Recognition of a COQ10 START domain protein by a minibinder

The target was a coenzyme Q-binding protein of the COQ10 START domain type from Chloroflexota, or possibly one domain of it. Its site combined a largely hydrophobic helical stretch with strands and loops bearing several arginines. The binder was a helical protein of 64 residues.

Target sequence: MIDSTLTIHVDAPPERVFALVADVEQWPRHLPHYRWVRRLRAEGARRTLEMAAWRGLPGLRGRGYPVRWTAVVEPDPAAKVLRFTHIGGPTTGMAVEWRISADGHGAWVTLRHRFRARLPLLAPLYEWVVEHMFIEHIAGRTLRAFKRLAEAAGAEGGP

Starting binder sequence: MEEFESEEEILEEFRRELKRLIRAYMREKKEAPDDEELDELAEEFVREFRDLIEVYGFVEDAAR

All structures were modelled, and every binding outcome was predicted from them rather than measured.

When alanine in place of Glu44 and leucine in place of Phe49 were introduced into the starting binder, predicted binding was greatly weakened. Both lay in the second helix, where Glu44 had only grazed target Leu122, while Phe49 had rested against target Pro90, Tyr126, Val130 and Phe134. The variant could not be placed reliably on the target. Loss of the aromatic ring seemed the likelier cause, though it was not tested alone.

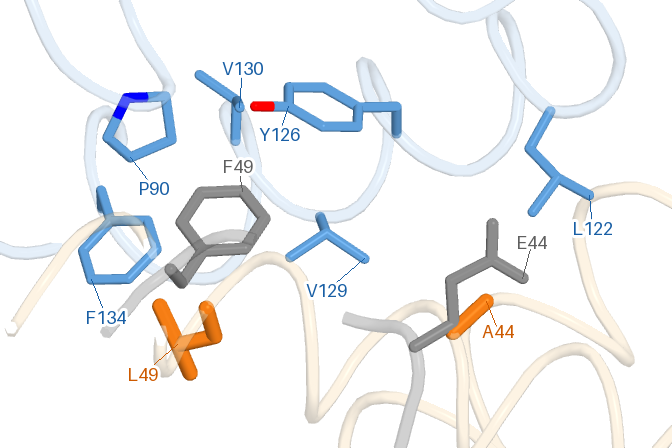
Leucine in place of Phe49 and alanine in place of Glu44, overlaid on the earlier pose, with old side chains gray, new ones orange and target residues including Leu122, Tyr126 and Phe134 blue. The close-ups each come from a single predicted structure, whose polar contacts are dashed; the text goes by what most predictions agree on, which may be fewer bonds.

In the variant with arginine in place of Glu44 and aspartate in place of Glu54, predicted recognition improved. Arg44 settled against target Leu122. In the binder loop after the second helix, Asp54 kept the salt bridge to target Arg35, added one to Arg68 and formed a backbone hydrogen bond with Pro66. The shorter acid may have let the loop lie closer to the target strand. Both replacements were carried forward.

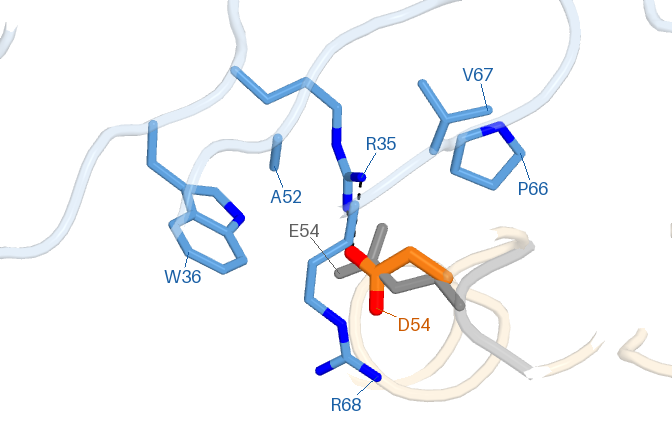
Aspartate in place of Glu54, with target Arg35, Pro66, Val67 and Arg68.

The verdict on lysine in place of Glu48 and glutamate in place of Asp54 was poorer predicted binding than in the best design so far. Glu48 had leaned on target Tyr126, which lysine scarcely reached. Glu54 held no lasting contact, and nearby binder Leu52 lost its backbone hydrogen bond with target Arg68. This again suggested that the acid's length mattered, although the lysine may have contributed.

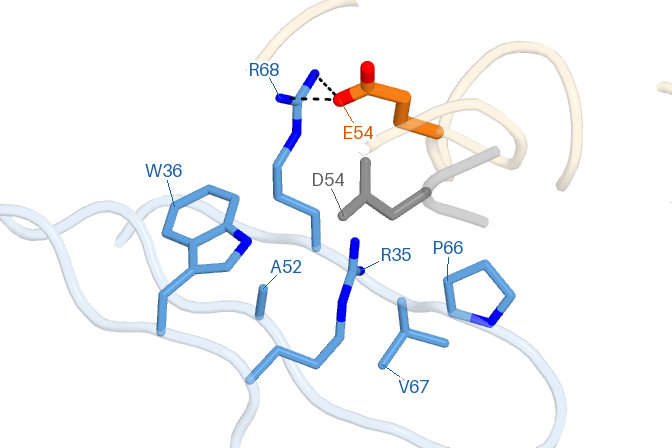
Glutamate in place of Asp54, with target Arg35, Pro66 and Arg68.

The predicted affinity conferred by arginine in place of Glu5, isoleucine in place of Glu17 and phenylalanine in place of Tyr25 fell far below that of the best design so far. No dependable bound arrangement emerged. Glu5 had touched target Leu60, Glu17 had paired with target Arg55, and Tyr25 had covered target Pro124, Leu125 and Trp128. Isoleucine could not supply the salt bridge, a plausible but unisolated cause.

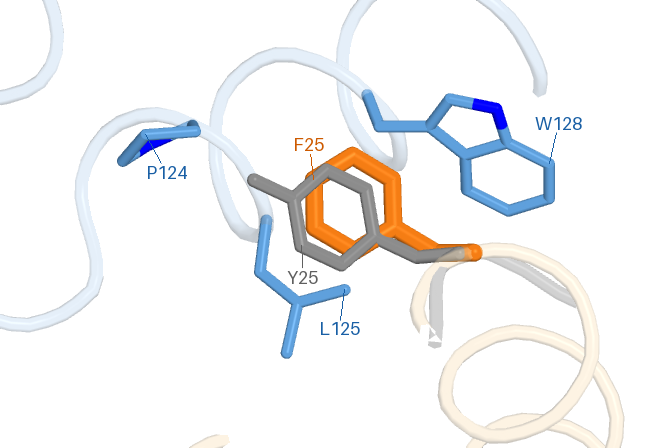
Phenylalanine in place of Tyr25, with target Pro124, Leu125 and Trp128.

The expected effect of alanine in place of Leu52 and phenylalanine in place of Asp54 was weaker binding. Leu52 had fitted against target Val67, Pro90 and Phe134, whereas alanine reached only Pro90 and lost the backbone bond to Arg68. Phe54 gave up the aspartate's salt bridges and found no stable partner. Together they appeared to loosen the hold on the target strand.

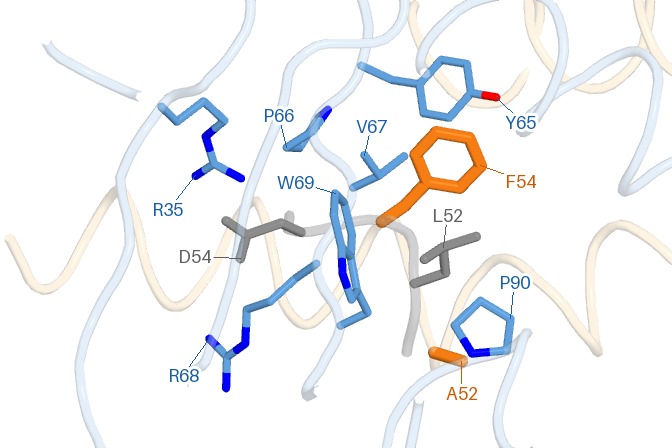
Alanine in place of Leu52 and phenylalanine in place of Asp54, with target Arg35, Val67, Arg68 and Pro90.

When glutamate in place of Gly57 and leucine in place of Phe58 were introduced into the third helix, predicted binding was essentially unchanged. Glu57 gained a salt bridge to target Arg35 and a hydrogen bond to Trp36, but binder Asp61 lost its own bridge to that arginine. Leu58 surrendered most of the ring's contact with target Trp54 and Pro66. Gains and losses apparently cancelled, and neither replacement was kept.

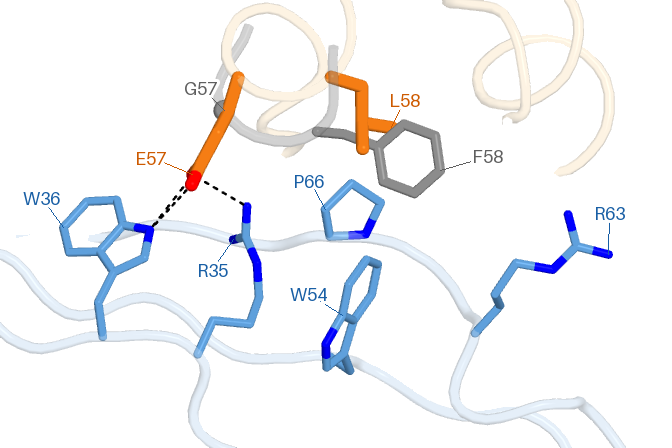
Glutamate in place of Gly57 and leucine in place of Phe58, with target Arg35, Trp36, Trp54 and Pro66.

In the variant with arginine in place of Tyr25 and leucine in place of Asp51, modelled recognition was poorer. Arg25, in the first helix, retained target Trp128 but lost Pro124 and Leu125, a nonpolar patch probably better suited to a ring. Target Trp128 also lost its backbone hydrogen bond with binder Leu21 and its contact with binder Glu28. Position 51 remained at the fringe of the interface.

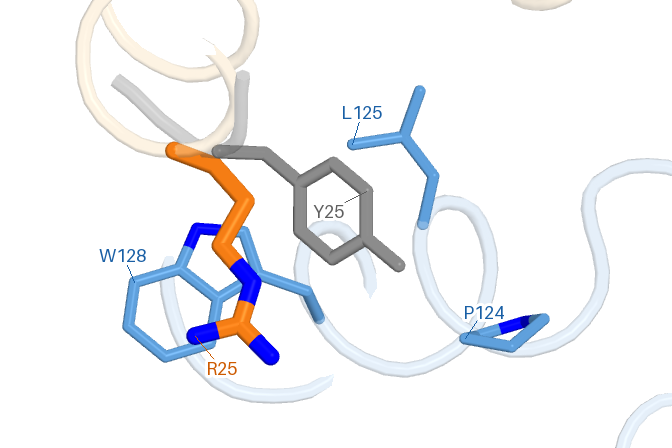
Arginine in place of Tyr25, with target Pro124, Leu125 and Trp128.

For tyrosine in place of Glu2 and phenylalanine in place of Leu41, the prediction came down to poorer binding. Neither residue at position 2 engaged the target steadily, and Phe41 met target Leu122 and Leu125 just as leucine had. Elsewhere, binder Phe14, Leu18 and Glu48 lost contacts with the target's helical stretch. The larger ring may have shifted the helices, but the local contacts did not explain the decline.

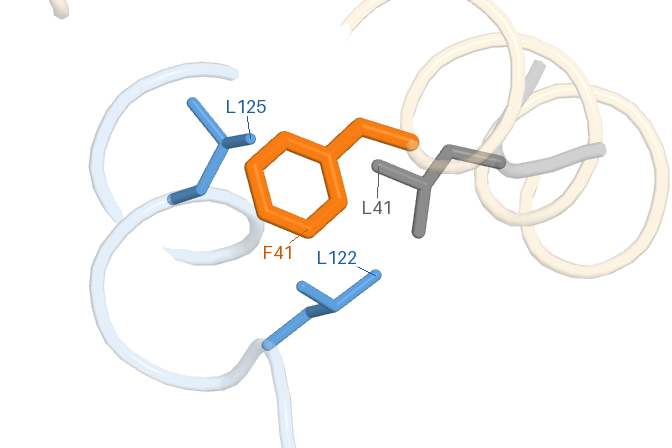
Phenylalanine in place of Leu41, with target Leu122 and Leu125.

The computed affinity with proline in place of Leu41 and glutamate in place of Asp51 trailed the best design so far by a wide margin. The complex could not be modelled with confidence. Proline lacks a backbone amide hydrogen and probably disturbed the second helix where leucine had met target Leu122 and Leu125. Asp51 had only brushed target Arg68 and Pro90, making its replacement the lesser suspect.

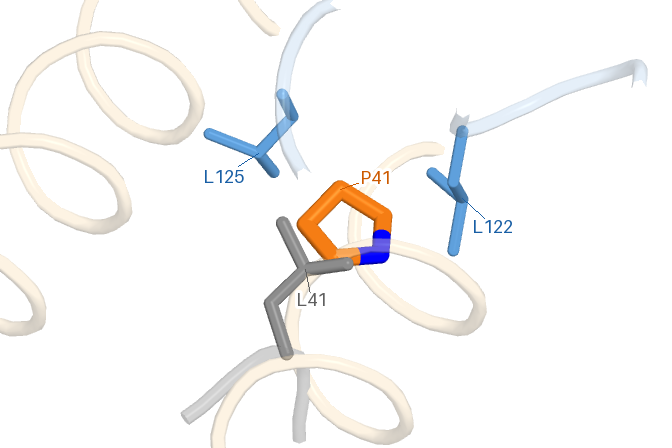
Proline in place of Leu41, overlaid on the earlier pose beside target Leu122 and Leu125.

The predicted effect of glutamine in place of Glu17 and glutamate in place of Leu52 was weaker binding. Gln17 lay against target Leu57 and Pro58, without the former salt bridge to Arg55. Glu52 paired with target Arg118 but abandoned the leucine's hydrophobic contacts and backbone bond. The new ion pair apparently did not repay these losses.

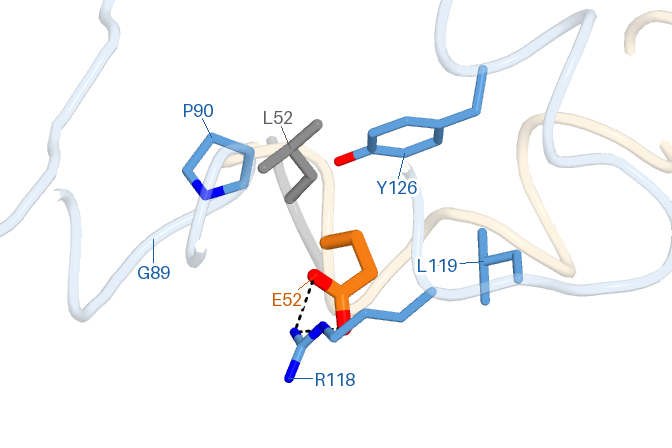
Glutamate in place of Leu52, with the old binder overlaid on the new pose beside target Pro90, Arg118 and Tyr126.

When asparagine in place of Glu5 and arginine in place of Glu13 were introduced, predicted binding improved. Asn5 let go of target Leu60. In the first helix, Glu13 had merely skimmed a target loop, whereas Arg13 lay against target Leu57 and Tyr65 and made a backbone hydrogen bond with the latter. Binder Glu17 also gained a hydrogen bond to that tyrosine. The long arginine side chain may have helped organize this edge of the site. Both replacements were retained.

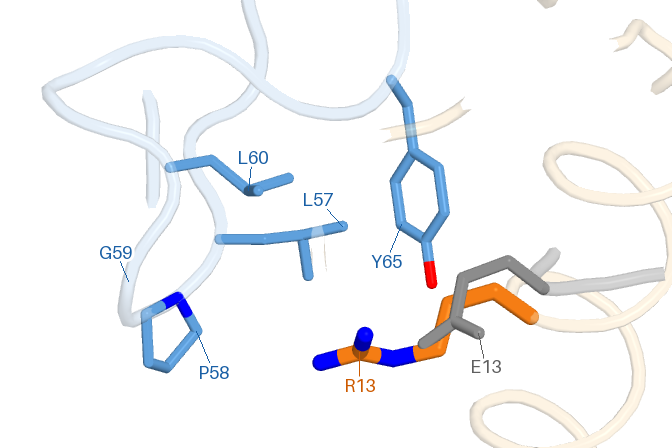
Arginine in place of Glu13, with target Leu57, Leu60 and Tyr65.

In the variant with proline in place of Glu2, leucine in place of Ile10 and leucine in place of Phe49, predicted recognition was far poorer. No trustworthy pose was found. Glu2 had been marginal and Ile10 had touched target Pro66, while Phe49 had spanned target Pro90, Tyr126, Val129, Val130 and Phe134. A second collapse involving Leu49 strengthened the inference that this surface needed the ring.

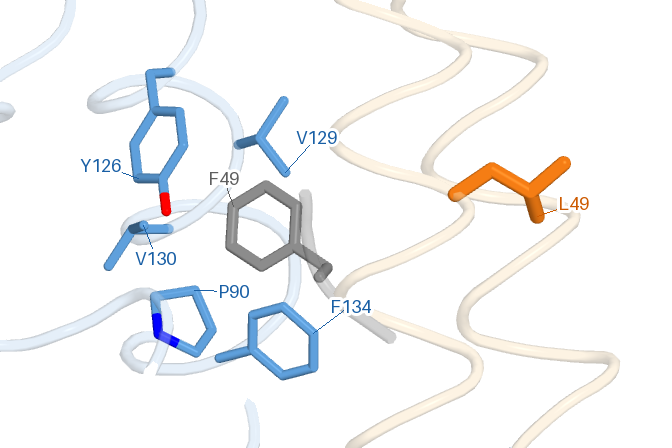
Leucine in place of Phe49, overlaid on the earlier pose beside target Pro90, Tyr126, Val130 and Phe134.

The net result of methionine in place of Glu2, glutamine in place of Glu3 and methionine in place of Phe4 was poorer predicted binding. In the binder's amino-terminal tail, Met2 gained contact with target Leu60 as Gln3 lost it. Phe4 had reached target Leu57, Leu60 and Gly64, but Met4 only grazed Leu60. The flexible chain may have covered this loop less well than the ring.

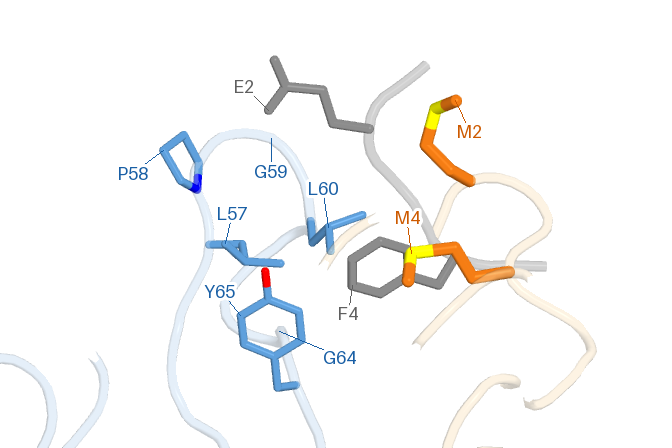
Methionine in place of both Phe4 and Glu2, with target Leu57, Leu60 and Gly64.

The predicted affinity conferred by leucine in place of Ile10, phenylalanine in place of Met26 and isoleucine in place of Leu38 exceeded that of the best design so far. Leu10, in the first helix, reached target Tyr65 as well as Pro66, perhaps because it branches farther from the backbone. Phe26 made a glancing new contact with target Leu125, and position 38 stayed off the interface. These small changes did not single out a cause. All three were carried forward.

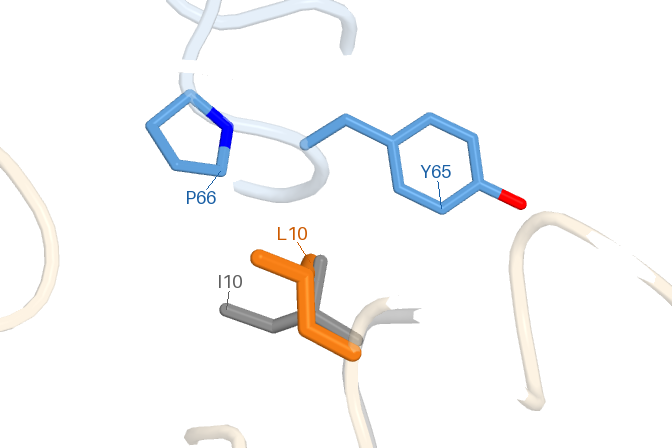
Leucine in place of Ile10, with target Tyr65 and Pro66.

The expected effect of aspartate in place of Met1 and glutamate in place of Asp61 was neither stronger nor weaker binding. Position 1 traded a faint contact with target Leu60 for one with Arg61. Binder Glu61 formed a salt bridge to target Arg35 where aspartate had lacked a steady partner. It may have added little because binder Asp54 already paired with that arginine. Neither replacement was adopted.

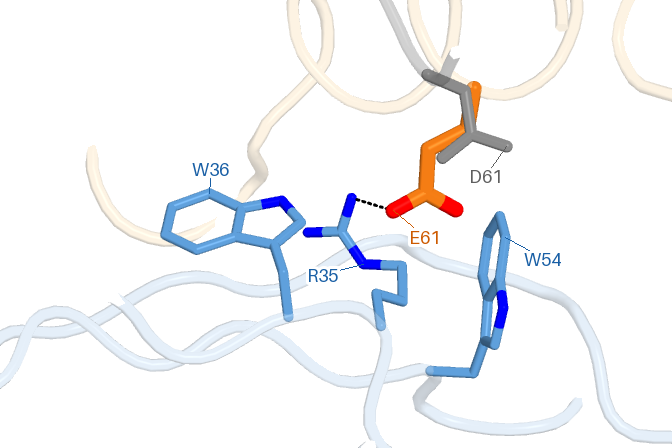
Glutamate in place of Asp61, with target Arg35, Trp36 and Trp54.

When tryptophan was introduced in place of each of Glu2, Ile22 and Phe45, predicted binding was severely weakened, and the binder's placement became uncertain. Glu2 had been peripheral, but Ile22 and Phe45 had converged on target Leu125 from the two main helices, with Phe45 also meeting target Tyr126 and Val129. The bulky indoles probably overcrowded this region.

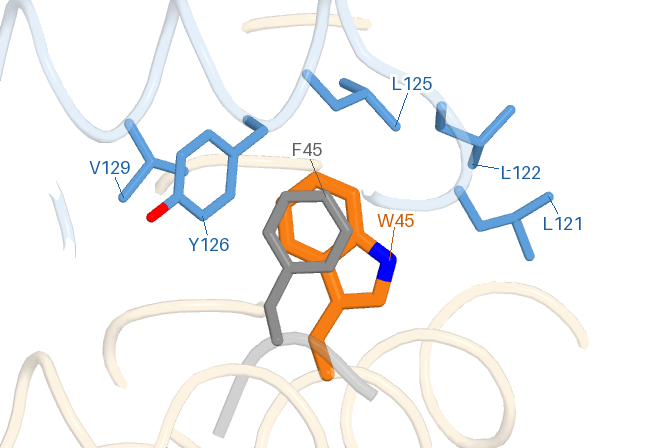
Tryptophan in place of Phe45, with target Leu125, Tyr126 and Val129.

The best design overall carried Asn5, Leu10, Arg13, Phe26, Ile38, Arg44 and Asp54. Its interface was modelled with confidence, and it was predicted to bind far better than the starting binder.

Final binder sequence: MEEFNSEEELLERFRRELKRLIRAYFREKKEAPDDEEIDELAERFVREFRDLIDVYGFVEDAAR

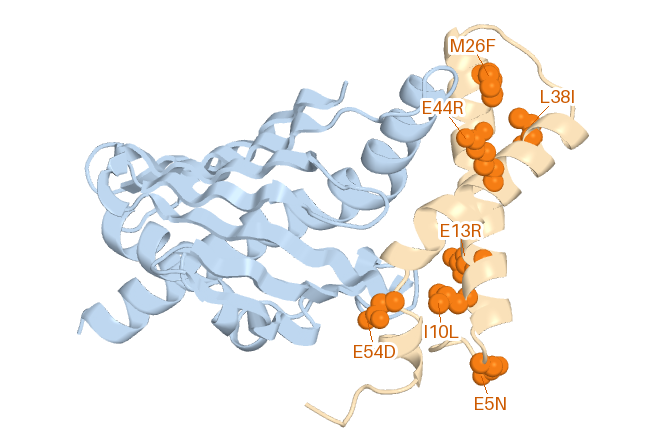
The final complex, with the target pale blue, the binder pale orange and side chains differing from the start as orange spheres.

The predictions favored a hydrophobic binder face of Phe14, Leu18, Leu21, Ile22, Tyr25, Leu41, Phe45 and Phe49 against the target's helical stretch, with aromatic rings at 25, 45 and 49 and moderate aliphatic side chains at 22 and 41. Along the target strands they favored leucine at 52 and a short acid at 54, which paired with target Arg35 and Arg68. Around target Tyr65 they favored leucine at 10, arginine at 13 and glutamate at 17, the last also bridging to target Arg55, with binder Phe4 covering the adjacent loop.

Because replacements always came in groups, each preference remained an inference. On that footing, the predictions argued against shrinking Phe49, shrinking or charging Leu52, charging position 25, removing the acid at 17 or 54, enlarging positions 22, 41 or 45, and placing proline in the second helix. Further salt bridges to target Arg35 brought no evident predicted gain.